Designing a nanobody against a ferredoxin subunit

The target is the non-heme iron oxygenase ferredoxin subunit from Pseudomonadota.

Target sequence: MDWKLVTSCNKVTPDSPFAYTEGDKKIALYKVDESYYATDNVCPHAYALMTDGFVEGDQVECPLHGAIFHIPTGKCLGPPADSDLTTYPVKVVDDKIYIFI

Starting nanobody, numbered sequentially along the chain: QVQLQESGGGLVQPGGSLRLSCAASGLTVSENTAGWFRQAPGKEREFVAMIYADGGSTDYADSVKGRFTISRDNGKNTVYLQMDSLKPEDTAVYYCAALDKRLLRLLRRRGGFSWGQGTQVTVSS

Predicted starting complex, target first:
Amino acid sequence: MDWKLVTSCNKVTPDSPFAYTEGDKKIALYKVDESYYATDNVCPHAYALMTDGFVEGDQVECPLHGAIFHIPTGKCLGPPADSDLTTYPVKVVDDKIYIFI
Amino acid sequence: QVQLQESGGGLVQPGGSLRLSCAASGLTVSENTAGWFRQAPGKEREFVAMIYADGGSTDYADSVKGRFTISRDNGKNTVYLQMDSLKPEDTAVYYCAALDKRLLRLLRRRGGFSWGQGTQVTVSS
Repeated sequence: MDWKLVTSCNKVTPDSPFAYTEGDKKIALYKVDESYYATDNVCPHAYALMTDGFVEGDQVECPLHGAIFHIPTGKCLGPPADSDLTTYPVKVVDDKIYIFI
Repeated sequence: QVQLQESGGGLVQPGGSLRLSCAASGLTVSENTAGWFRQAPGKEREFVAMIYADGGSTDYADSVKGRFTISRDNGKNTVYLQMDSLKPEDTAVYYCAALDKRLLRLLRRRGGFSWGQGTQVTVSS
């Protein structure tokens, strides 16, 4: 595992989460307030990308069937999903975003 | 008015190969998640393979890993499923499916996969 450079801070806005792939990992990168967070990008309930979903505050809704997750922790906030999103450590150095994978 | 047209199904002996094609219109395959599901008689439709709109990462059902390969040709706006080492258990109608993310945003919780009409794959001695 190691820190991987993903993108610059200006590519990730509250309205525009960023999709990143590294090997077999499919990751979504979000900005919530002044912080950045990373989760798995494939909804555990359905075969849809969280980056195509709808962000409101610190929550993201899967675009298919409406499963909602807490972005900072990945916690599933109820049906129809029944499992959490995996999260990944994030750091920012000189306006670059890194994810520990 | 997404339209998905499958082709390439047929009858094949166990151990054989087929390549399915899904020609898409009304949606760009490089920008949208697309994949394959199948339904055997008397069974529910089940996931086979997906190619995602994150630059083309893929997923496979455990039952087909190592035997099936999903791909796409962006110039032809077509998604493929290469099926090798076919088994009788792979006999099913295969459906192309796509998620038009523009329609998902517009329809929200009432959106879903667009589906093709299916192509029959029969694996028999």

All structures and binding effects described here are computed, not measured.

Does p.Arg105Met/p.Gly112Trp tend to improve or spoil binding? It is predicted to spoil it badly. In the binder's CDR3, Arg105 rests against target Phe54, and Gly112 grazes target Leu64. The variant has no reliable docked position. Tryptophan may not fit where glycine does, but the two changes cannot be separated.

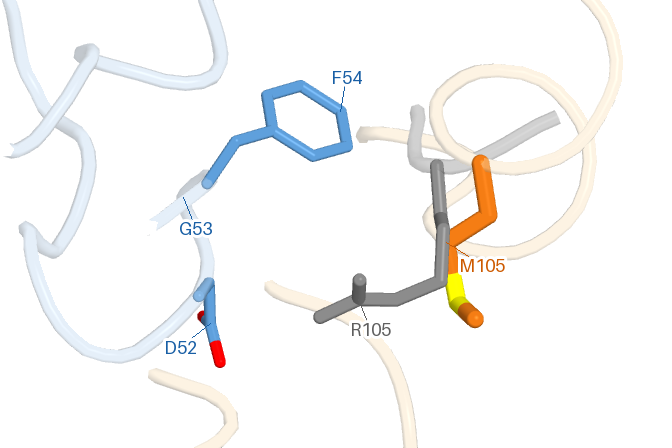
p.Arg105Met near target Asp52, Gly53 and Phe54, with the old side chain gray, the new one orange and target residues blue. Dashes in these pictures mark polar contacts in a single prediction; some don't hold up in repeat predictions, and the text doesn't count them.

How does p.Ala53Ser/p.Leu104Phe compare in affinity with the reference, the best design so far? It is predicted to outperform it. In CDR2, Ala53 only brushes target Leu49, whereas serine hydrogen-bonds to target Asp52. In CDR3, Leu104 meets target Pro63, while the broader phenylalanine also covers Gly53, Phe54 and Glu61. Binder Arg110 takes over a salt bridge to Glu61 from Arg109, and binder Arg105 leaves Phe54. Either change could account for the gain, and both enter the new reference.

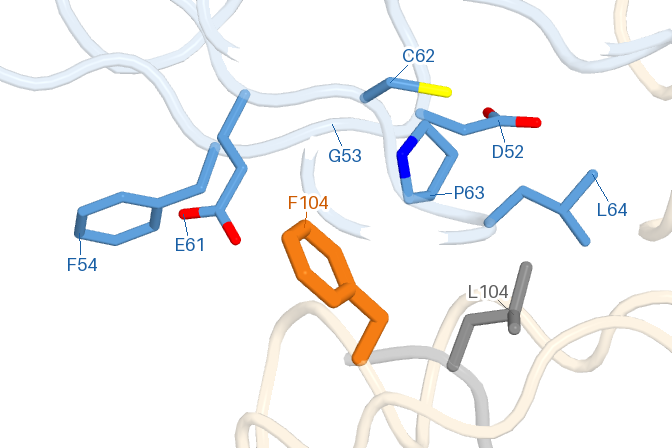
p.Leu104Phe beside target Gly53, Phe54, Glu61 and Pro63.

Does p.Tyr52Phe/p.Arg110Leu bind better or worse than the reference? Worse, by prediction. In CDR2, Tyr52 lies against target Lys26, Val42 and Leu49; phenylalanine trades Val42 for Tyr47. In CDR3, Leu110 reaches target His65 and Gly66 but cannot pair with Glu61. Binder Asp59 also loses its salt bridge to target Lys26, so weaker charge pairing is a plausible cause.

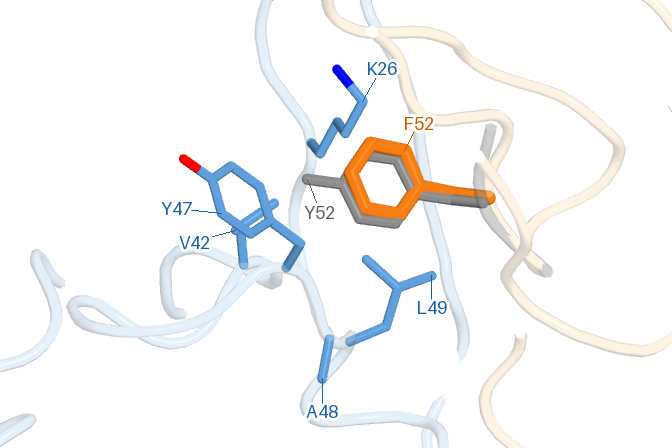
p.Tyr52Phe among target Lys26, Val42, Tyr47 and Leu49.

Is p.Asp59Glu/p.Gly111Lys likely to help or harm binding? It is predicted to do considerable harm. The longer glutamate at CDR2 position 59 keeps the charge but lies against target Tyr47 instead of pairing with Lys26. In CDR3, Lys111 skims target Leu64, as glycine does. Binder Arg110 loses target Glu61, and binder Leu99 loses Leu64, so the disturbance spans both loops.

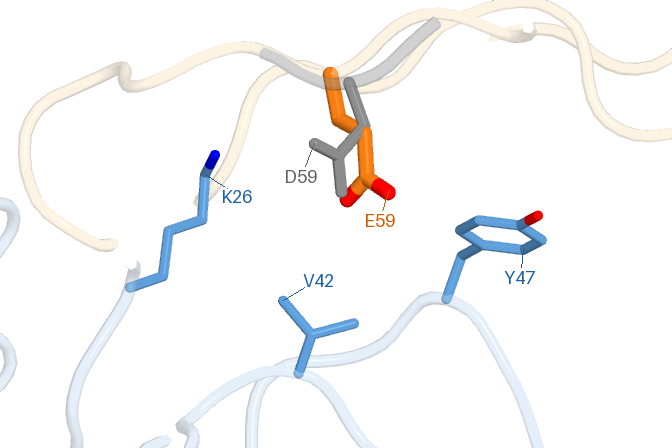
p.Asp59Glu near target Lys26 and Tyr47.

Where does p.Thr58Arg/p.Asp59Gly stand against the reference? Its predicted affinity falls far short. Both CDR2 residues hold target Lys26, Thr58 through a backbone hydrogen bond and Asp59 through charge. Arg58 hardly reaches it, and Gly59 makes no lasting contact. Replacing an acid with a neighboring positive charge probably suits that lysine poorly.

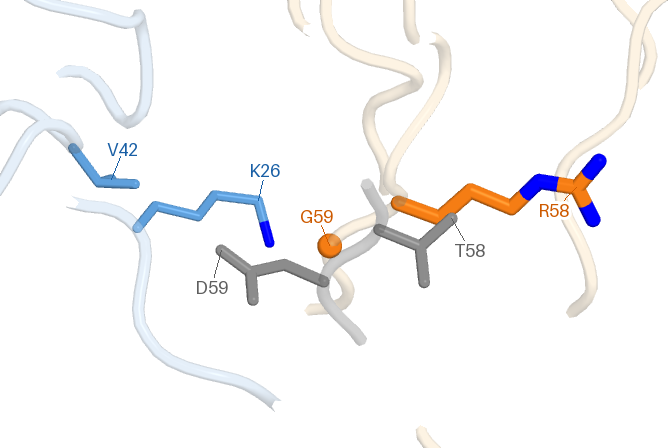
p.Thr58Arg/p.Asp59Gly near target Lys26 and Val42.

Would p.Arg105Phe/p.Phe113His bind more or less tightly? Less tightly, the prediction says. In the reference's CDR3, Arg105 hydrogen-bonds to the backbone of target Thr51 and lies against Asp52. Phenylalanine has no side-chain donor and keeps neither contact. Further along the loop, Phe113 spans target Tyr47 and Leu64, while the smaller histidine retains only Leu64.

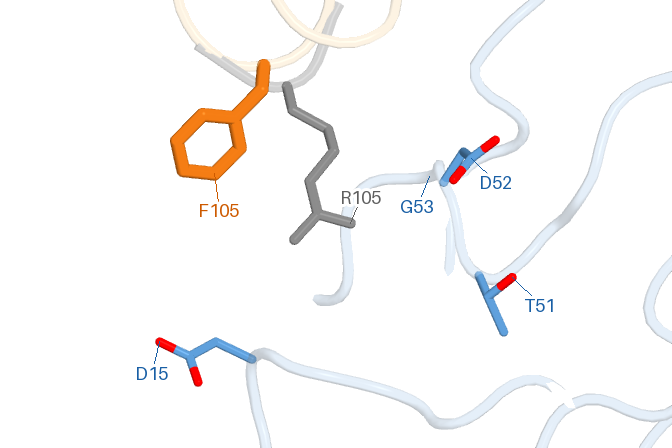
p.Arg105Phe near target Thr51 and Asp52.

Does p.Asp59Val/p.Gly111Thr strengthen or weaken binding? It greatly weakens predicted binding. Binder Val59 touches target Lys26 but offers no countercharge, and binder Ser57 and Thr58 lose their hold on that lysine. Binder Thr111 gains hydrogen bonds to the backbone of target Pro63 and Leu64, which apparently cannot compensate.

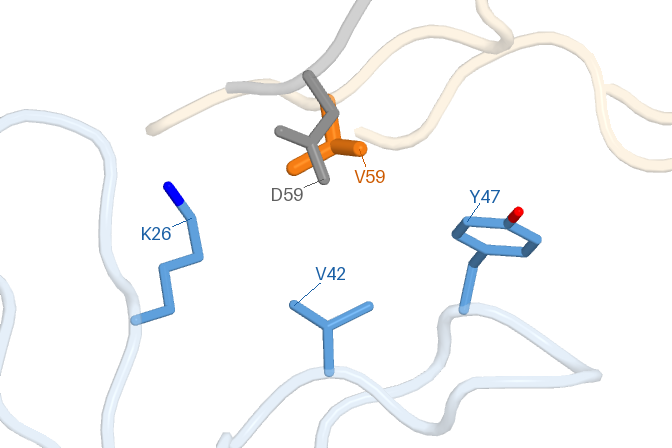
p.Asp59Val near target Lys26, Val42 and Tyr47.

How does p.Thr33Ile/p.Tyr52Trp measure up to the reference? It falls far below in predicted affinity. Thr33 in CDR1 sits just within reach of target Tyr47, Leu49 and Asp52, and binder Tyr52 already meets Leu49. With both enlarged, no dependable complex emerges. Crowding around Leu49 is one possible explanation.

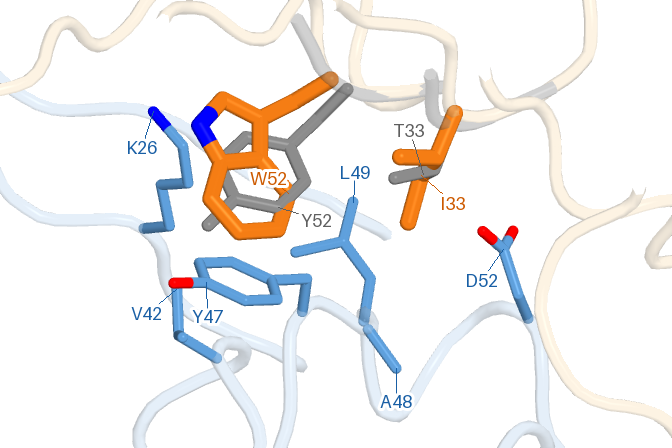
p.Thr33Ile/p.Tyr52Trp around target Lys26, Tyr47, Leu49 and Asp52.

Is p.Leu99Pro/p.Arg108Gly a better or worse binder? It is modelled as much worse. In CDR3, Leu99 covers target Pro63 and Leu64, while Arg108 lies on target Phe54 and pairs with Glu61. Pro99 meets target Asp52 instead, Gly108 holds nothing, and the nanobody shifts. Losing both nonpolar cover and a salt bridge probably unseats the loop.

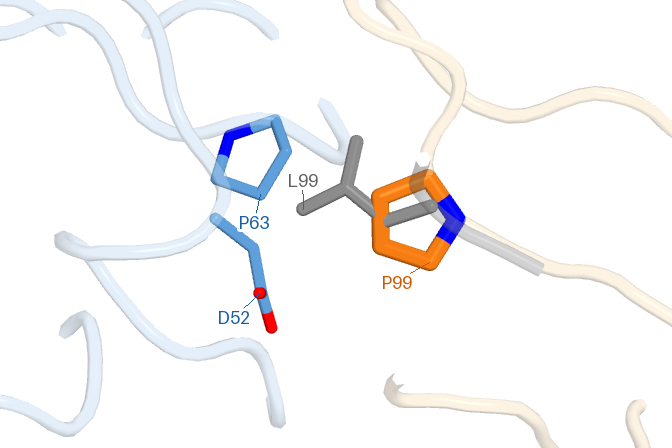
p.Leu99Pro near target Asp52 and Pro63, with the old binder laid onto the new pose.

Does p.Arg105Tyr/p.Arg108Met tend to aid or hinder binding? It is expected to hinder it. Binder Tyr105 exchanges arginine's contacts with target Thr51 and Asp52 for a hydrogen bond to the Gly53 backbone and contact with Phe54. Binder Met108 has no stable partner, and Arg110 also releases target Glu61. This acidic surface seems to prefer the positive charges.

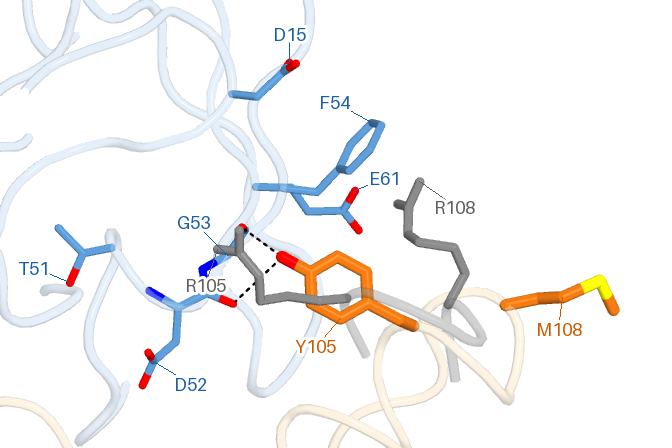
p.Arg105Tyr/p.Arg108Met near target Thr51, Asp52, Gly53, Phe54 and Glu61.

How does the affinity of p.Met50Tyr/p.Lys101Tyr compare? It is computed to trail the reference by a wide margin. In CDR2, Tyr50 meets target Tyr47 more fully than methionine does. In CDR3, Tyr101 touches target Asp52 and Pro63 but gives up lysine's salt bridge to Asp52. Binder Arg110 loses target Glu61 too. Added aromatic contact appears a poor exchange for those charge pairs.

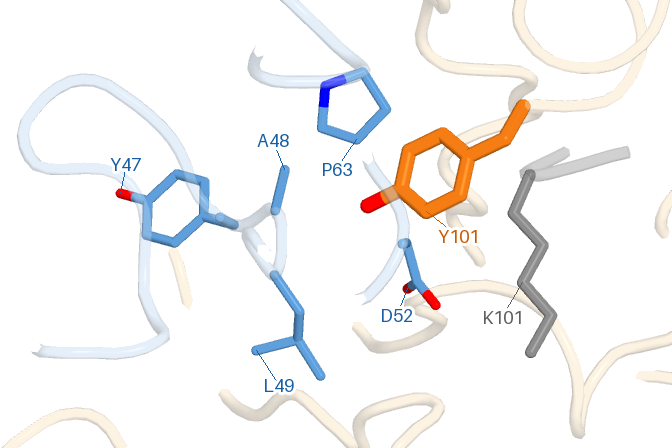
p.Lys101Tyr near target Asp52 and Pro63.

Would p.Asp54Ser/p.Phe104Asn raise or lower affinity? Predicted affinity drops sharply. In CDR2, Asp54 hydrogen-bonds to target Thr21 and rests on Leu49; serine only grazes Ala19 and Leu49. Binder Asn104 finds a hydrogen bond to the target's Pro63 backbone but surrenders the ring's broad contact. The loss is consistent with that ring mattering, though the change at 54 may share the blame.

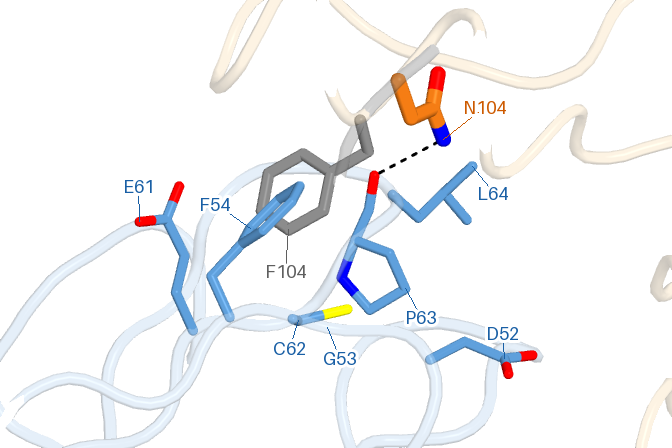
p.Phe104Asn beside target Gly53, Phe54, Glu61 and Pro63.

Does p.Asp54Met/p.Arg110Asn improve or spoil binding? The prediction has it spoiling binding severely. Binder Met54 spreads over target Ala19, Thr21, Lys26 and Leu49 but loses the hydrogen bond to Thr21. Binder Asn110, short and neutral, abandons target Glu61. Wider contact does not seem to replace these polar interactions.

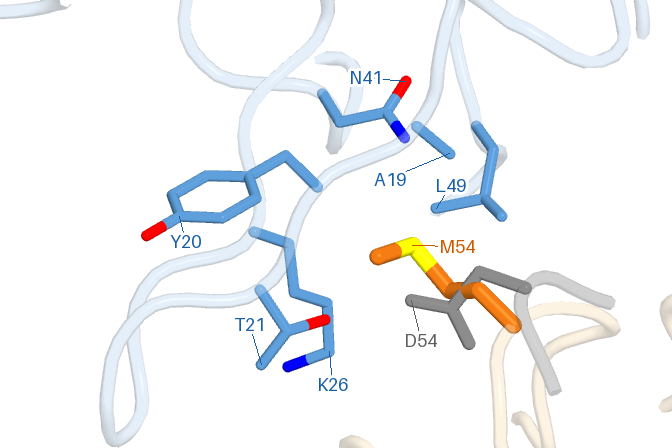
p.Asp54Met among target Ala19, Thr21, Lys26 and Leu49.

How does p.Asp59Gln/p.Leu99Lys fare against the reference? It lags far behind in predicted affinity. No trustworthy binding position remains, so explanations rest on the old contacts. Glutamine removes the binder's countercharge to target Lys26, and lysine puts a charge where leucine covers the nonpolar target residues Pro63 and Leu64.

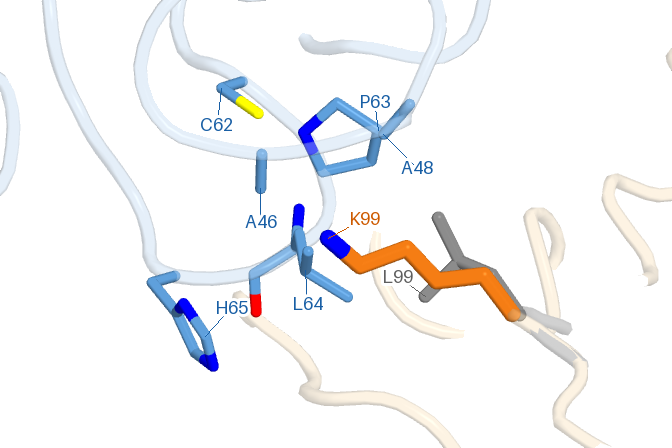
p.Leu99Lys near target Pro63 and Leu64, with the variant laid onto the earlier design's pose.

Does p.Arg105Ser/p.Arg110Trp bind better or worse? Predicted binding is worse. Binder Ser105 keeps none of arginine's contacts with target Thr51 and Asp52. Binder Trp110 lies against target His65 instead of pairing with Glu61. As with leucine at 110, a new nonpolar contact accompanies a net loss, suggesting that charge serves better here.

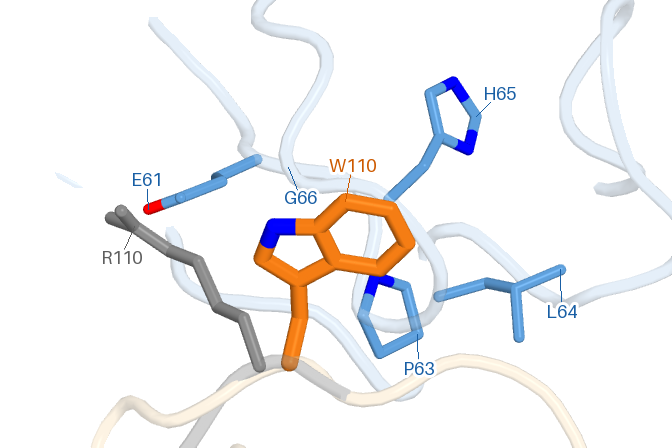
p.Arg110Trp near target Glu61 and His65.

Is p.Gly112Gln/p.Phe113Asp likely to favor or impair binding? It is predicted to impair it heavily. In the reference, binder Gly112 forms a backbone-to-backbone hydrogen bond with target Leu64, and Phe113 covers target Tyr47 and Leu64. The variant cannot be placed reliably. A side chain at 112 may obstruct that close approach, and aspartate is ill suited to a nonpolar patch.

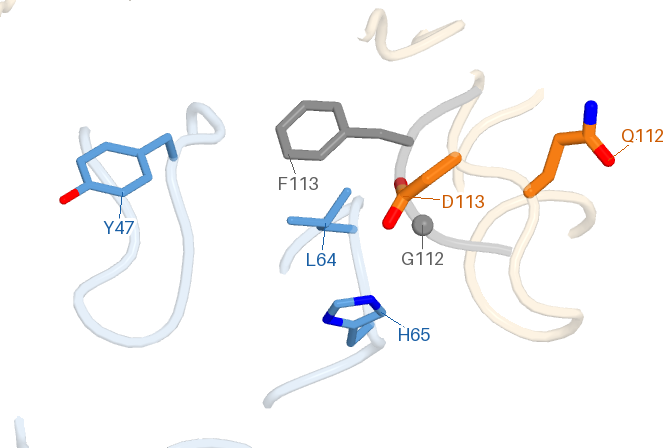
p.Gly112Gln/p.Phe113Asp near target Tyr47 and Leu64, with the variant laid onto the earlier design's pose.

Where does p.Met50Glu/p.Asp59Glu rank beside the reference? Its expected affinity is far lower. Binder Glu50 lies against target Tyr47, which methionine only brushes, and Glu59 this time preserves the salt bridge to target Lys26. The contacts do not explain the drop, although partly burying a new charge at 50 could be costly.

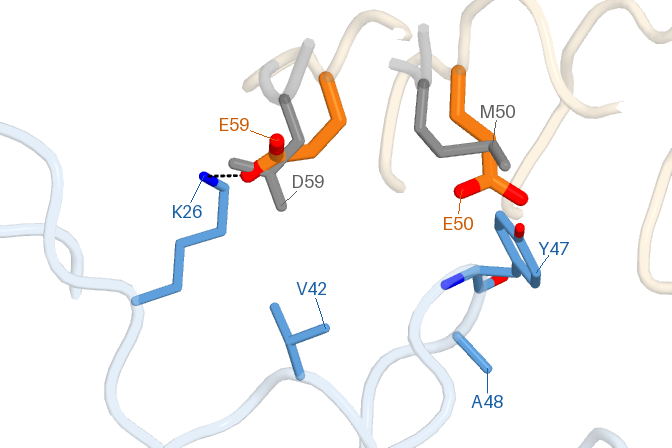
p.Met50Glu/p.Asp59Glu near target Lys26 and Tyr47.

Would p.Leu99Ile/p.Phe113Tyr bind more or less tightly? More tightly, by prediction. Binder Ile99 stays on target Leu64 and trades Pro63 for Ala48. Binder Tyr113 also keeps Leu64, and hydrogen-bonds to the backbone of target Tyr47, presumably through its added hydroxyl. Both changes preserve nonpolar contact, and neither can be credited alone. This variant becomes the reference.

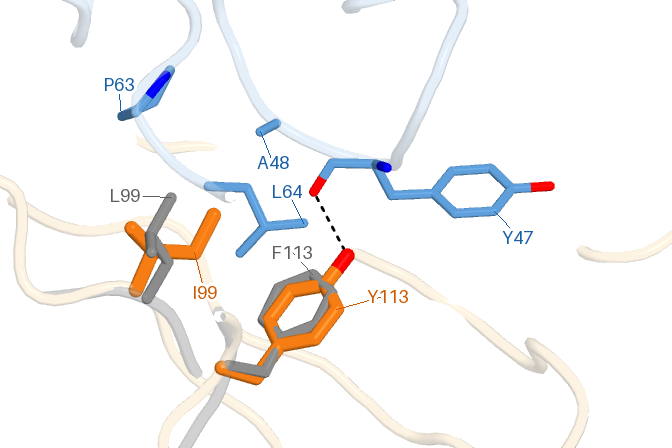
p.Leu99Ile/p.Phe113Tyr around target Tyr47, Ala48, Pro63 and Leu64.

Does p.Met50Phe/p.Tyr52Asp tend to help or harm binding? It is predicted to harm it greatly. Binder Phe50 meets target Tyr47, as methionine now does. Aspartate at binder position 52 hardly reaches target Leu49 and loses the ring's contacts with Lys26 and Val42. The nanobody shifts, and its Ser53 and Asp54 lose their hydrogen bonds to target Asp52 and Thr21, suggesting that the tyrosine helps position CDR2.

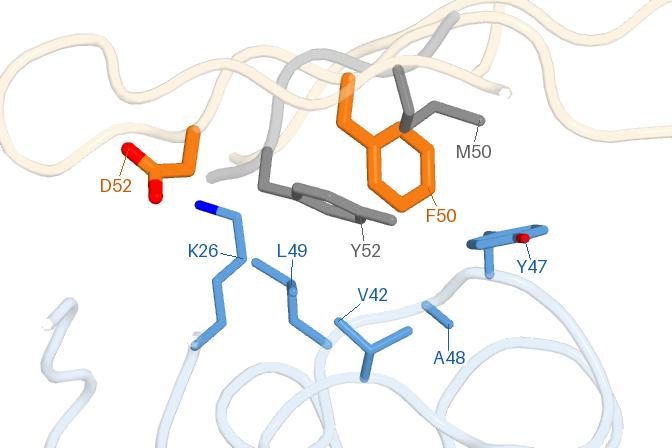
p.Met50Phe/p.Tyr52Asp near target Lys26, Val42, Tyr47 and Leu49.

The best design overall carries p.Ala53Ser/p.Leu99Ile/p.Leu104Phe/p.Phe113Tyr. It is predicted to bind far better than the starting nanobody, and its interface is modelled with confidence.

Final sequence: QVQLQESGGGLVQPGGSLRLSCAASGLTVSENTAGWFRQAPGKEREFVAMIYSDGGSTDYADSVKGRFTISRDNGKNTVYLQMDSLKPEDTAVYYCAAIDKRLFRLLRRRGGYSWGQGTQVTVSS

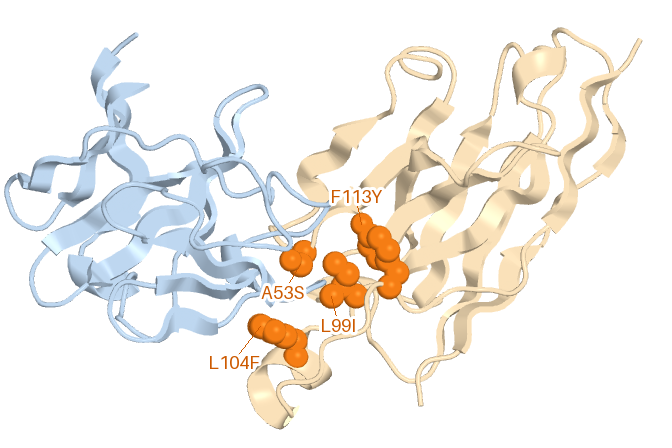
The final complex, with the target pale blue, the binder pale orange and side chains that differ from the start as orange spheres.

What does this target want from a binder? Every variant pairs two changes, so preferences at single positions are inferences. In CDR2, the predictions favor Asp59 opposite target Lys26, supported by Ser57 and Thr58. They favor tyrosine at 52 over target Val42 and Leu49, with short polar residues, Ser53 and Asp54, hydrogen-bonding to target Asp52 and Thr21. Framework Phe47 and CDR2 Met50 provide nonpolar contact with target Tyr47.

In CDR3, they favor positive side chains facing the target's acids: Lys101 and Arg105 at Asp52, and Arg108 and Arg110 at Glu61. Phe104 supplies a broad ring across target Phe54 and Pro63. Around target Leu64, they favor aliphatic Ile99, glycine at 111 and 112, and Tyr113, which also hydrogen-bonds to the target's Tyr47 backbone.

The predictions argue against trading charge pairs for extra bulk, replacing Asp59 even with glutamate, enlarging the two glycines, or putting charges at binder positions 50, 52, 99 and 113.